Researcher: The target is an orphan protein from Shewanella, possibly a single domain of it.

Target sequence: MRFQVQFTLAIRSFDRKRAAFLSKKLTLPFVPFVGLQLVEPSGNSEPVISVAWSDETQTFHCHIDAIQAQMPQGCELDLDYLIESARENGWEGAAKIYDLAA

Starting minibinder: GDFKLTKKEVKQIVEAFKEFMEERIKASGGKSGVSEALADIAEDAQVILEQIDDDEEISEDELVAILLSASVIFLIYIQRLIKEIKAERAAQ

The two are predicted to dock like this:
């Protein structure tokens, strides 16, 4: 049995003042659940934090929040780098980086 | 996935979302914790809308990602609004 799933991803800066939003559609052989991790090359491994079924689209919607990591030497991974890494793993979106009040 | 929305159409969706959230706040009987959370969600959507340029288009999937990051509760309602917009464009 196969399940249609749309994953949504918010990538946030370390100070949480900036964010980008992406989406990835997969067909899974199982029902997705809170805590599921997508293991991707050089990708974020944060777990699914919410799962919803949409009867309108016959699709599961799974949301993931990722926060830009601060490296030990005071360097941060660039938000643009994280977005490009997600795109290499088949995520689409992040047409704009939004400024949020925090 | 690749359906694009204009700023006008996104504004229509965000305004409908805010109205729906406001009705939810009233229905909650003014419980402060719930009302504050719903108001914060509506404000975040508005802040994001204000950063979209007038000539910019937003993908349907990105808008879903934005709004789901704020609240999953209204997913079906938003998807119905997008479906209506698609139907109106197809009829033109």
């Amino acid at each position: 049995m196969r399940f249609q799933v749309q994953f949504t991803l918010a990538i946030r800066s370390f100070d949480r003042k900036r964010a980008a939003f992406l989406s990835k559609k997969l067909t899974l052989p199982f029902v997705p659940f809170v805590g599921l991790q997508l293991v991707e090359p050089s990708g974020n491994s944060e777990p699914v934090i919410s799962v919803a079924w949409s009867d309108e689209t016959q699709t599961f919607h799974c949301h993931i929040d990722a926060i830009q990591a601060q490296m030990p030497q005071g360097c941060e991974l660039d938000l643009d780098y994280l977005i490009e890494s997600a795109r290499e793993n088949g995520w689409e979106g992040a047409a704009k980086i939004y400024d949020l009040a925090a | 996935g690749d359906f694009k929305l204009t700023k006008k159409e996104v504004k229509q969706i965000v305004e409908a979302f805010k109205e729906f959230m406001e009705e939810r706040i009233k229905a909650s009987g003014g419980k402060s914790g719930v009302s504050e959370a719903l108001a914060d969600i509506a404000e975040d959507a508005q802040v994001i809308l204000e950063q979209i340029d007038d000539d910019e288009e937003i993908s349907e999937d990105e808008l879903v990602a934005i709004l789901l990051s704020a609240s999953v509760i209204f997913l079906i309602y938003i998807q119905r609004l997008i479906k209506e917009i698609k139907a109106e464009r197809a009829a033109q």

Modeller: All structures and binding changes here are computed predictions, unconfirmed by measurement.

Researcher: The first step is A65I/L68F. Binder A65 rests against target T8 and F21, and L68 against target H61. What happens?

Modeller: Predicted affinity falls, and no reliable bound arrangement emerges. One or both larger side chains may crowd the target's strands.

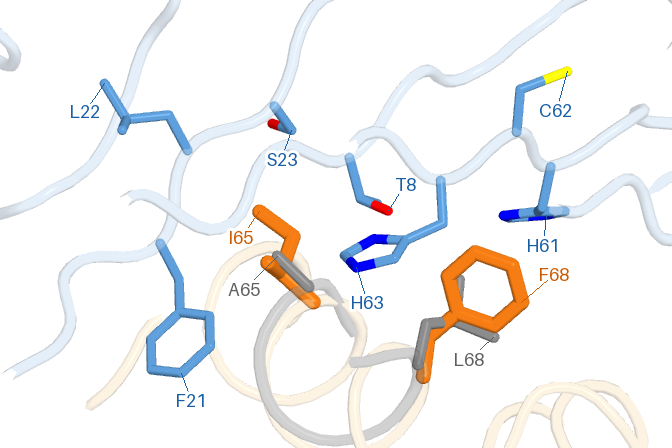
A65I/L68F near target T8, F21 and H61, with old side chains gray, new ones orange and target residues blue. Each close-up shows one of several predicted models, with close polar atoms joined by dashes; the text counts only contacts that most of the models share.

Researcher: What about V64M/L75E? V64 grazes target Q6, T8 and H61, while L75 in helix 4 lies against that histidine.

Modeller: The pair is computed to be unfavorable against the start, and the binder's placement is uncertain. Burying glutamate's charge could be costly, though methionine may contribute.

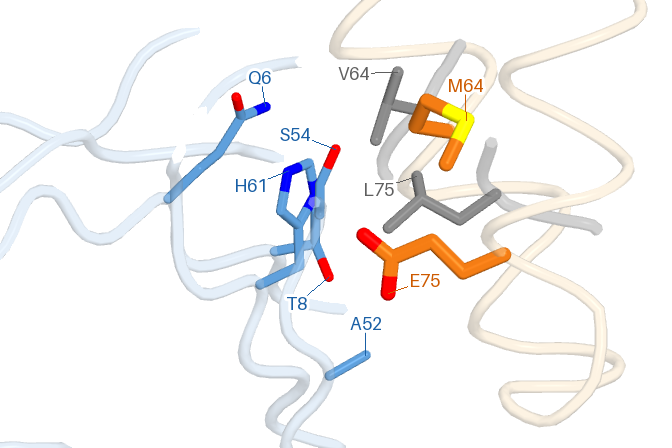
V64M/L75E beside target Q6, T8 and H61.

Researcher: And L38Y/A70Y, in helices 2 and 3, where neither original residue touches the target steadily?

Modeller: Predicted affinity rises sharply, making this the best design so far. Y38 makes no steady contact, Y70 only brushes target L100, and binder V72 now meets target A52. These small changes do not explain so large a gain.

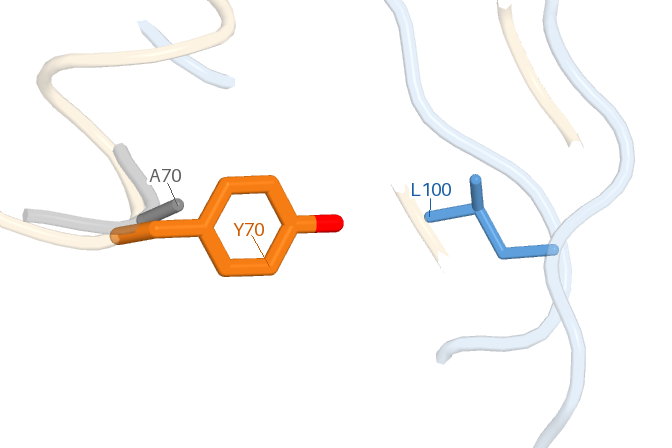
A70Y with target L100.

Researcher: Building on that, what does D44L/L75H do? D44 skims target A101, and L75 leans on target H61.

Modeller: It is predicted to diminish binding greatly. L44 grazes target L100. H75 hydrogen-bonds to target H61, but binder Q79 loses its bonds to target S54 and H61, possibly a poor trade.

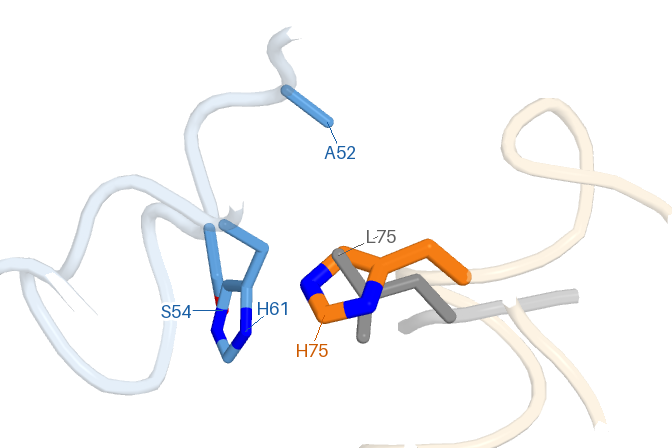
L75H among target A52, S54 and H61.

Researcher: How about I52N/I66M? The loop residue I52 lightly touches target K96 and Y98, and I66 in helix 3 sits against target F21 and Y98.

Modeller: This version is predicted to bind more tightly, and both swaps carry forward. M66 keeps both aromatic partners, while N52 contacts target K96 and hydrogen-bonds to target Y98. That bond may help, as may methionine's flexibility.

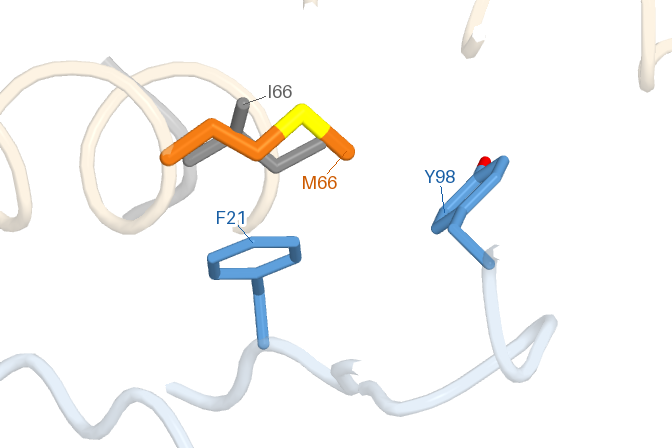
I66M beside target F21 and Y98.

Researcher: Then Q51Y/N52Q? Q51 lies against target Y98 and D99, bonding to the latter's backbone, and N52 has the contacts just described.

Modeller: The result is far inferior by the score. Y51 keeps its partners and adds target K96, but Q52 loses the bond to target Y98, and binder I48, D61 and E62 give up contacts. Larger side chains here may shift the wider interface.

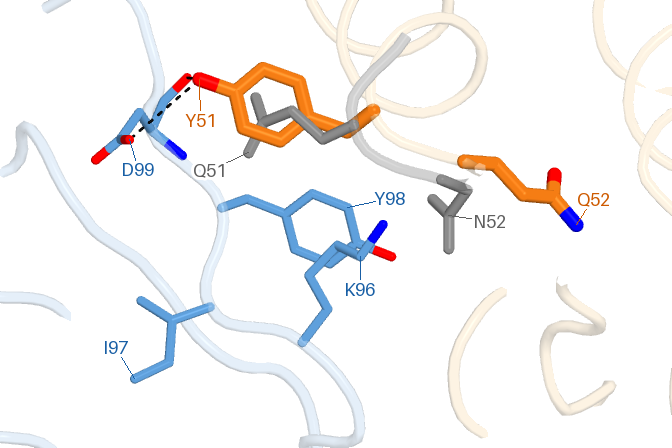
Q51Y/N52Q with target K96, Y98 and D99.

Researcher: What of A65K/L75H? A65 faces target T8 and F21, and L75 contacts target H61.

Modeller: Predicted affinity falls steeply, with no dependable placement. An earlier design containing L75H still docks, so I suspect lysine fits poorly in alanine's space, although the designs differ elsewhere too.

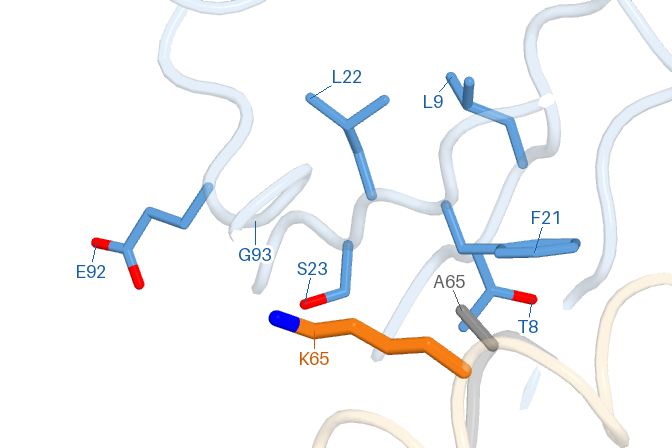
A65K near target T8, F21 and S23.

Researcher: Consider V47A/M66I. V47 brushes target D99 and L100, and M66 rests on target F21 and Y98.

Modeller: That is computed to be unfavorable. A47 grazes only target D99. The restored isoleucine reaches both rings, but binder D61, E62 and L68 lose contacts, hinting that methionine seats helix 3 better. Shortening V47 could also matter.

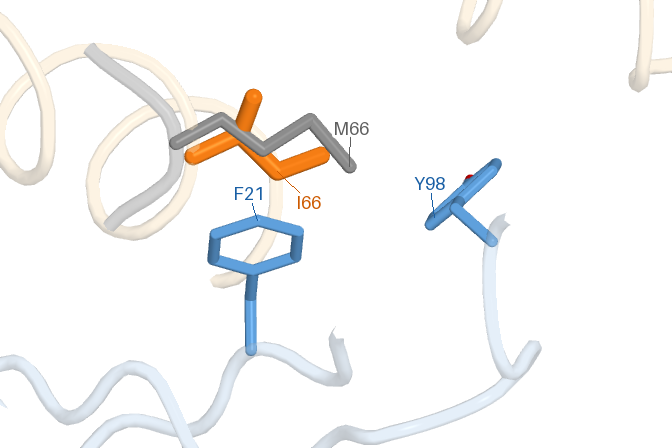
M66I beside target F21 and Y98.

Researcher: And L68Y/V72S? L68 now touches target T8, H61 and H63, and V72 covers target A52.

Modeller: The design is predicted to bind more weakly. Y68 adds hydrogen bonds to target S50 and the backbone of target H61, while S72 scarcely reaches target A52. The new bonds may not repay the cost of burying polar groups and losing nonpolar contact.

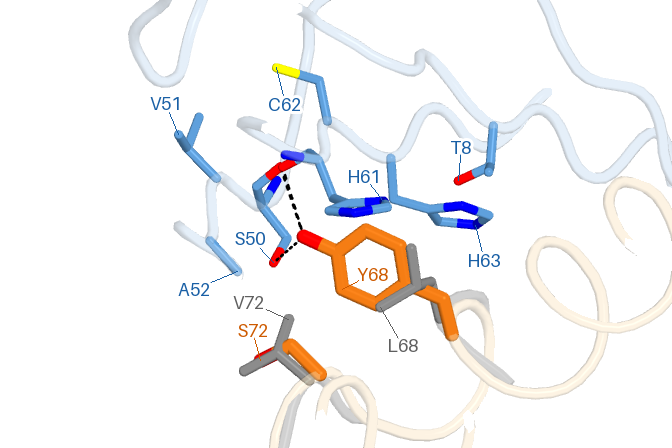
L68Y/V72S among target S50, A52, H61 and H63.

Researcher: What does D44V/K83R do? D44 contacts target L100, and K83 forms a salt bridge with target E56.

Modeller: Predicted affinity is essentially unchanged, so neither swap is kept. V44 has no steady partner, while R83 preserves the bridge, suggesting that either positive side chain can serve.

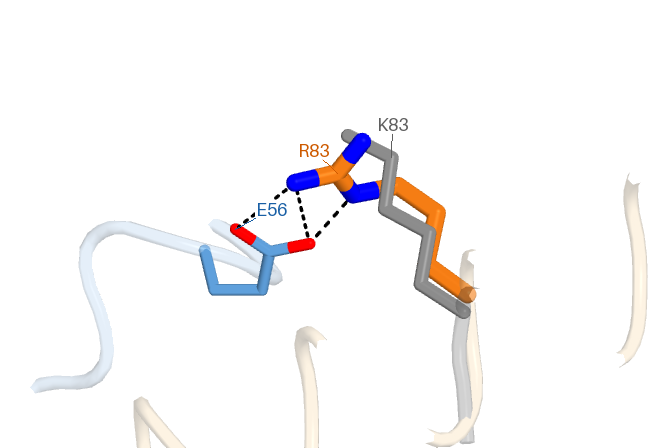
K83R with target E56.

Researcher: How does L68K/L75Q fare? Both leucines touch target H61, and L68 also meets target T8 and H63.

Modeller: It is computed to be strongly unfavorable, and the complex cannot be modelled with confidence. Charged and polar replacements probably sacrifice useful hydrophobic cover over these strands.

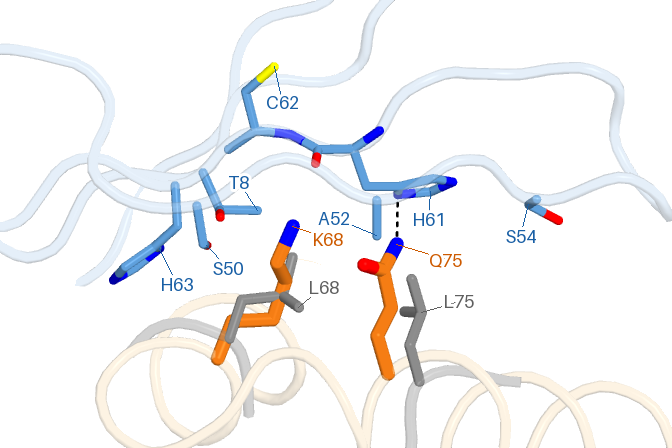
L68K/L75Q near target T8, H61 and H63.

Researcher: And V47S/L68M? V47 skims target D99 and L100, while L68 lies across target T8, H61 and H63.

Modeller: By the score, it is inferior to the best design so far. M68 retains leucine's partners, but S47 has no steady contact. Losing valine's nonpolar surface may matter, though the swaps cannot be separated.

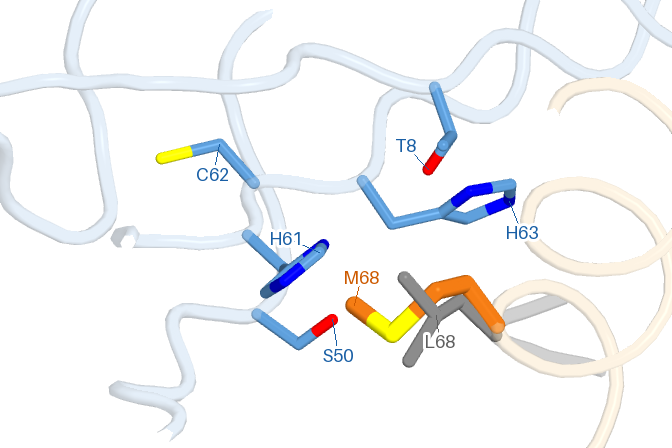
L68M among target T8, H61 and H63.

Researcher: What about D44N/E56I? D44 rests against target L100, and the binder's own E56 pairs with target K96.

Modeller: It is predicted to bind much more weakly. N44 only grazes target L100, I56 loses the salt bridge, and binder N52 and L68 shed contacts. The charge pair plausibly helps anchor the binder's loop.

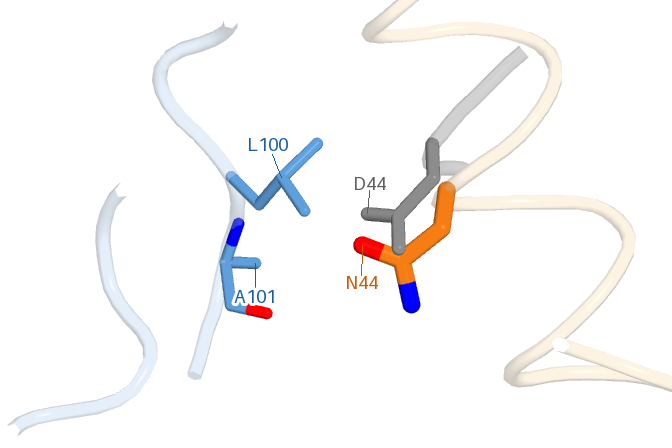
D44N near target L100 and A101.

Researcher: Take Q79R/R80K. Q79 hydrogen-bonds to target S54 and H61 and touches target E56 and T57, while R80 forms a salt bridge with target E56.

Modeller: These swaps are predicted to diminish binding. Both new residues make only glancing contact, and binder L68 loses target T8 and H61. Arginine probably cannot reproduce the bonding geometry of glutamine's shorter side chain.

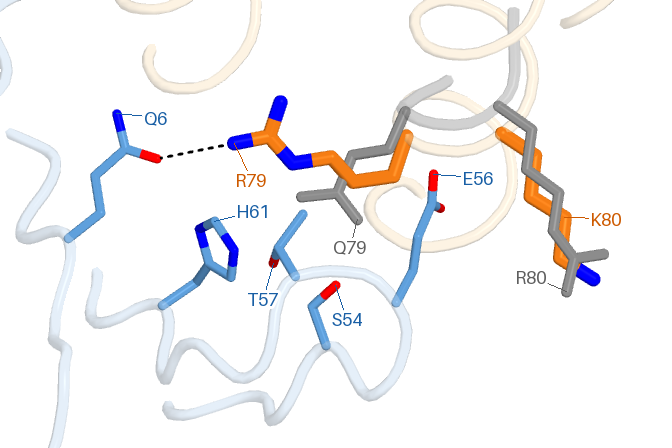
Q79R/R80K with target S54, E56, T57 and H61.

Researcher: What happens with Q51K/L75T? Q51 touches target Y98 and bonds to the backbone of target D99, while L75 covers target H61.

Modeller: Predicted affinity falls a long way, and there are no trustworthy contacts to inspect. Lysine may be a poor substitute for the amide, and threonine may be too polar to replace leucine.

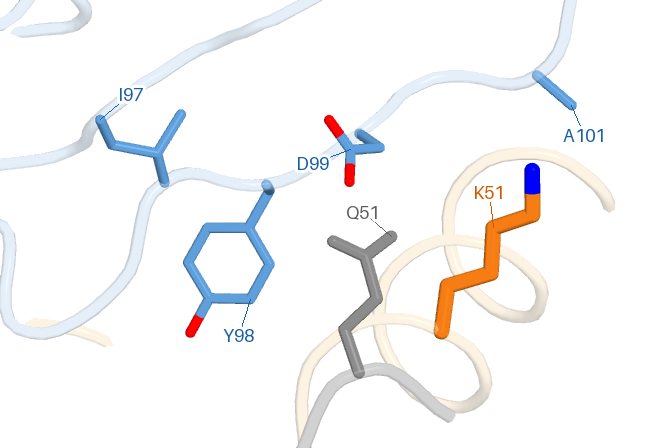
Q51K near target Y98 and D99.

Researcher: And V64I/R80K? V64 lightly touches target Q6, T8 and H61, and R80 has its bridge to target E56.

Modeller: Together they are predicted to boost binding, and both are kept. I64 grazes the same residues, and K80 touches target E56 without the bridge. Contacts elsewhere come and go, leaving the cause unclear. Since Q79R/R80K shares the lysine, the difference points to V64I helping, Q79R hurting, or both.

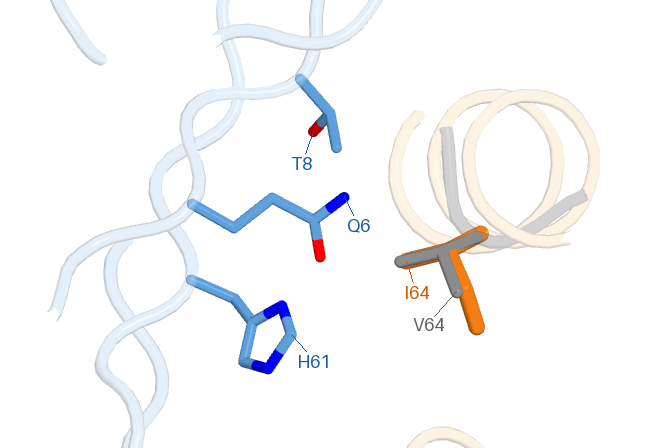
V64I beside target Q6, T8 and H61.

Researcher: Which design is best overall?

Modeller: The one carrying L38Y/I52N/V64I/I66M/A70Y/R80K. It is far superior to the start by the score, with a confidently predicted interface.

Its sequence: GDFKLTKKEVKQIVEAFKEFMEERIKASGGKSGVSEAYADIAEDAQVILEQNDDDEEISEDELIAMLLSYSVIFLIYIQKLIKEIKAERAAQ

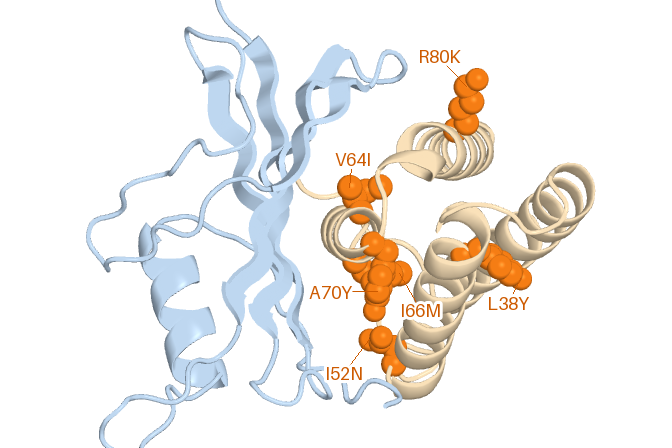
The final complex, with the target pale blue, the binder pale orange and side chains that differ from the start as orange spheres.

Researcher: What does this target want from a binder?

Modeller: The predictions favor a nonpolar center on the binder: small A65 against target T8 and F21, M66 on target F21, V72 on target A52, and leucines at 68 and 75 over target H61. Around it, they favor amides at 51, 52 and 79, bonding respectively to target D99, Y98 and the S54 and H61 pair. They also retain acidic residues at binder 56 and 61, facing target K96 and K25, and a positive residue at 83 facing target E56. Binder Y38/Y70 and I64/K80 are favored as pairs, without a clear explanation from contacts.

Since every swap comes with a partner, single-position preferences remain inferences. The predictions argue against bulk at binder 65, replacing leucine at 68, polar groups at 75, shrinking V47, and disrupting the amide hydrogen bonds or the bridge to target K96.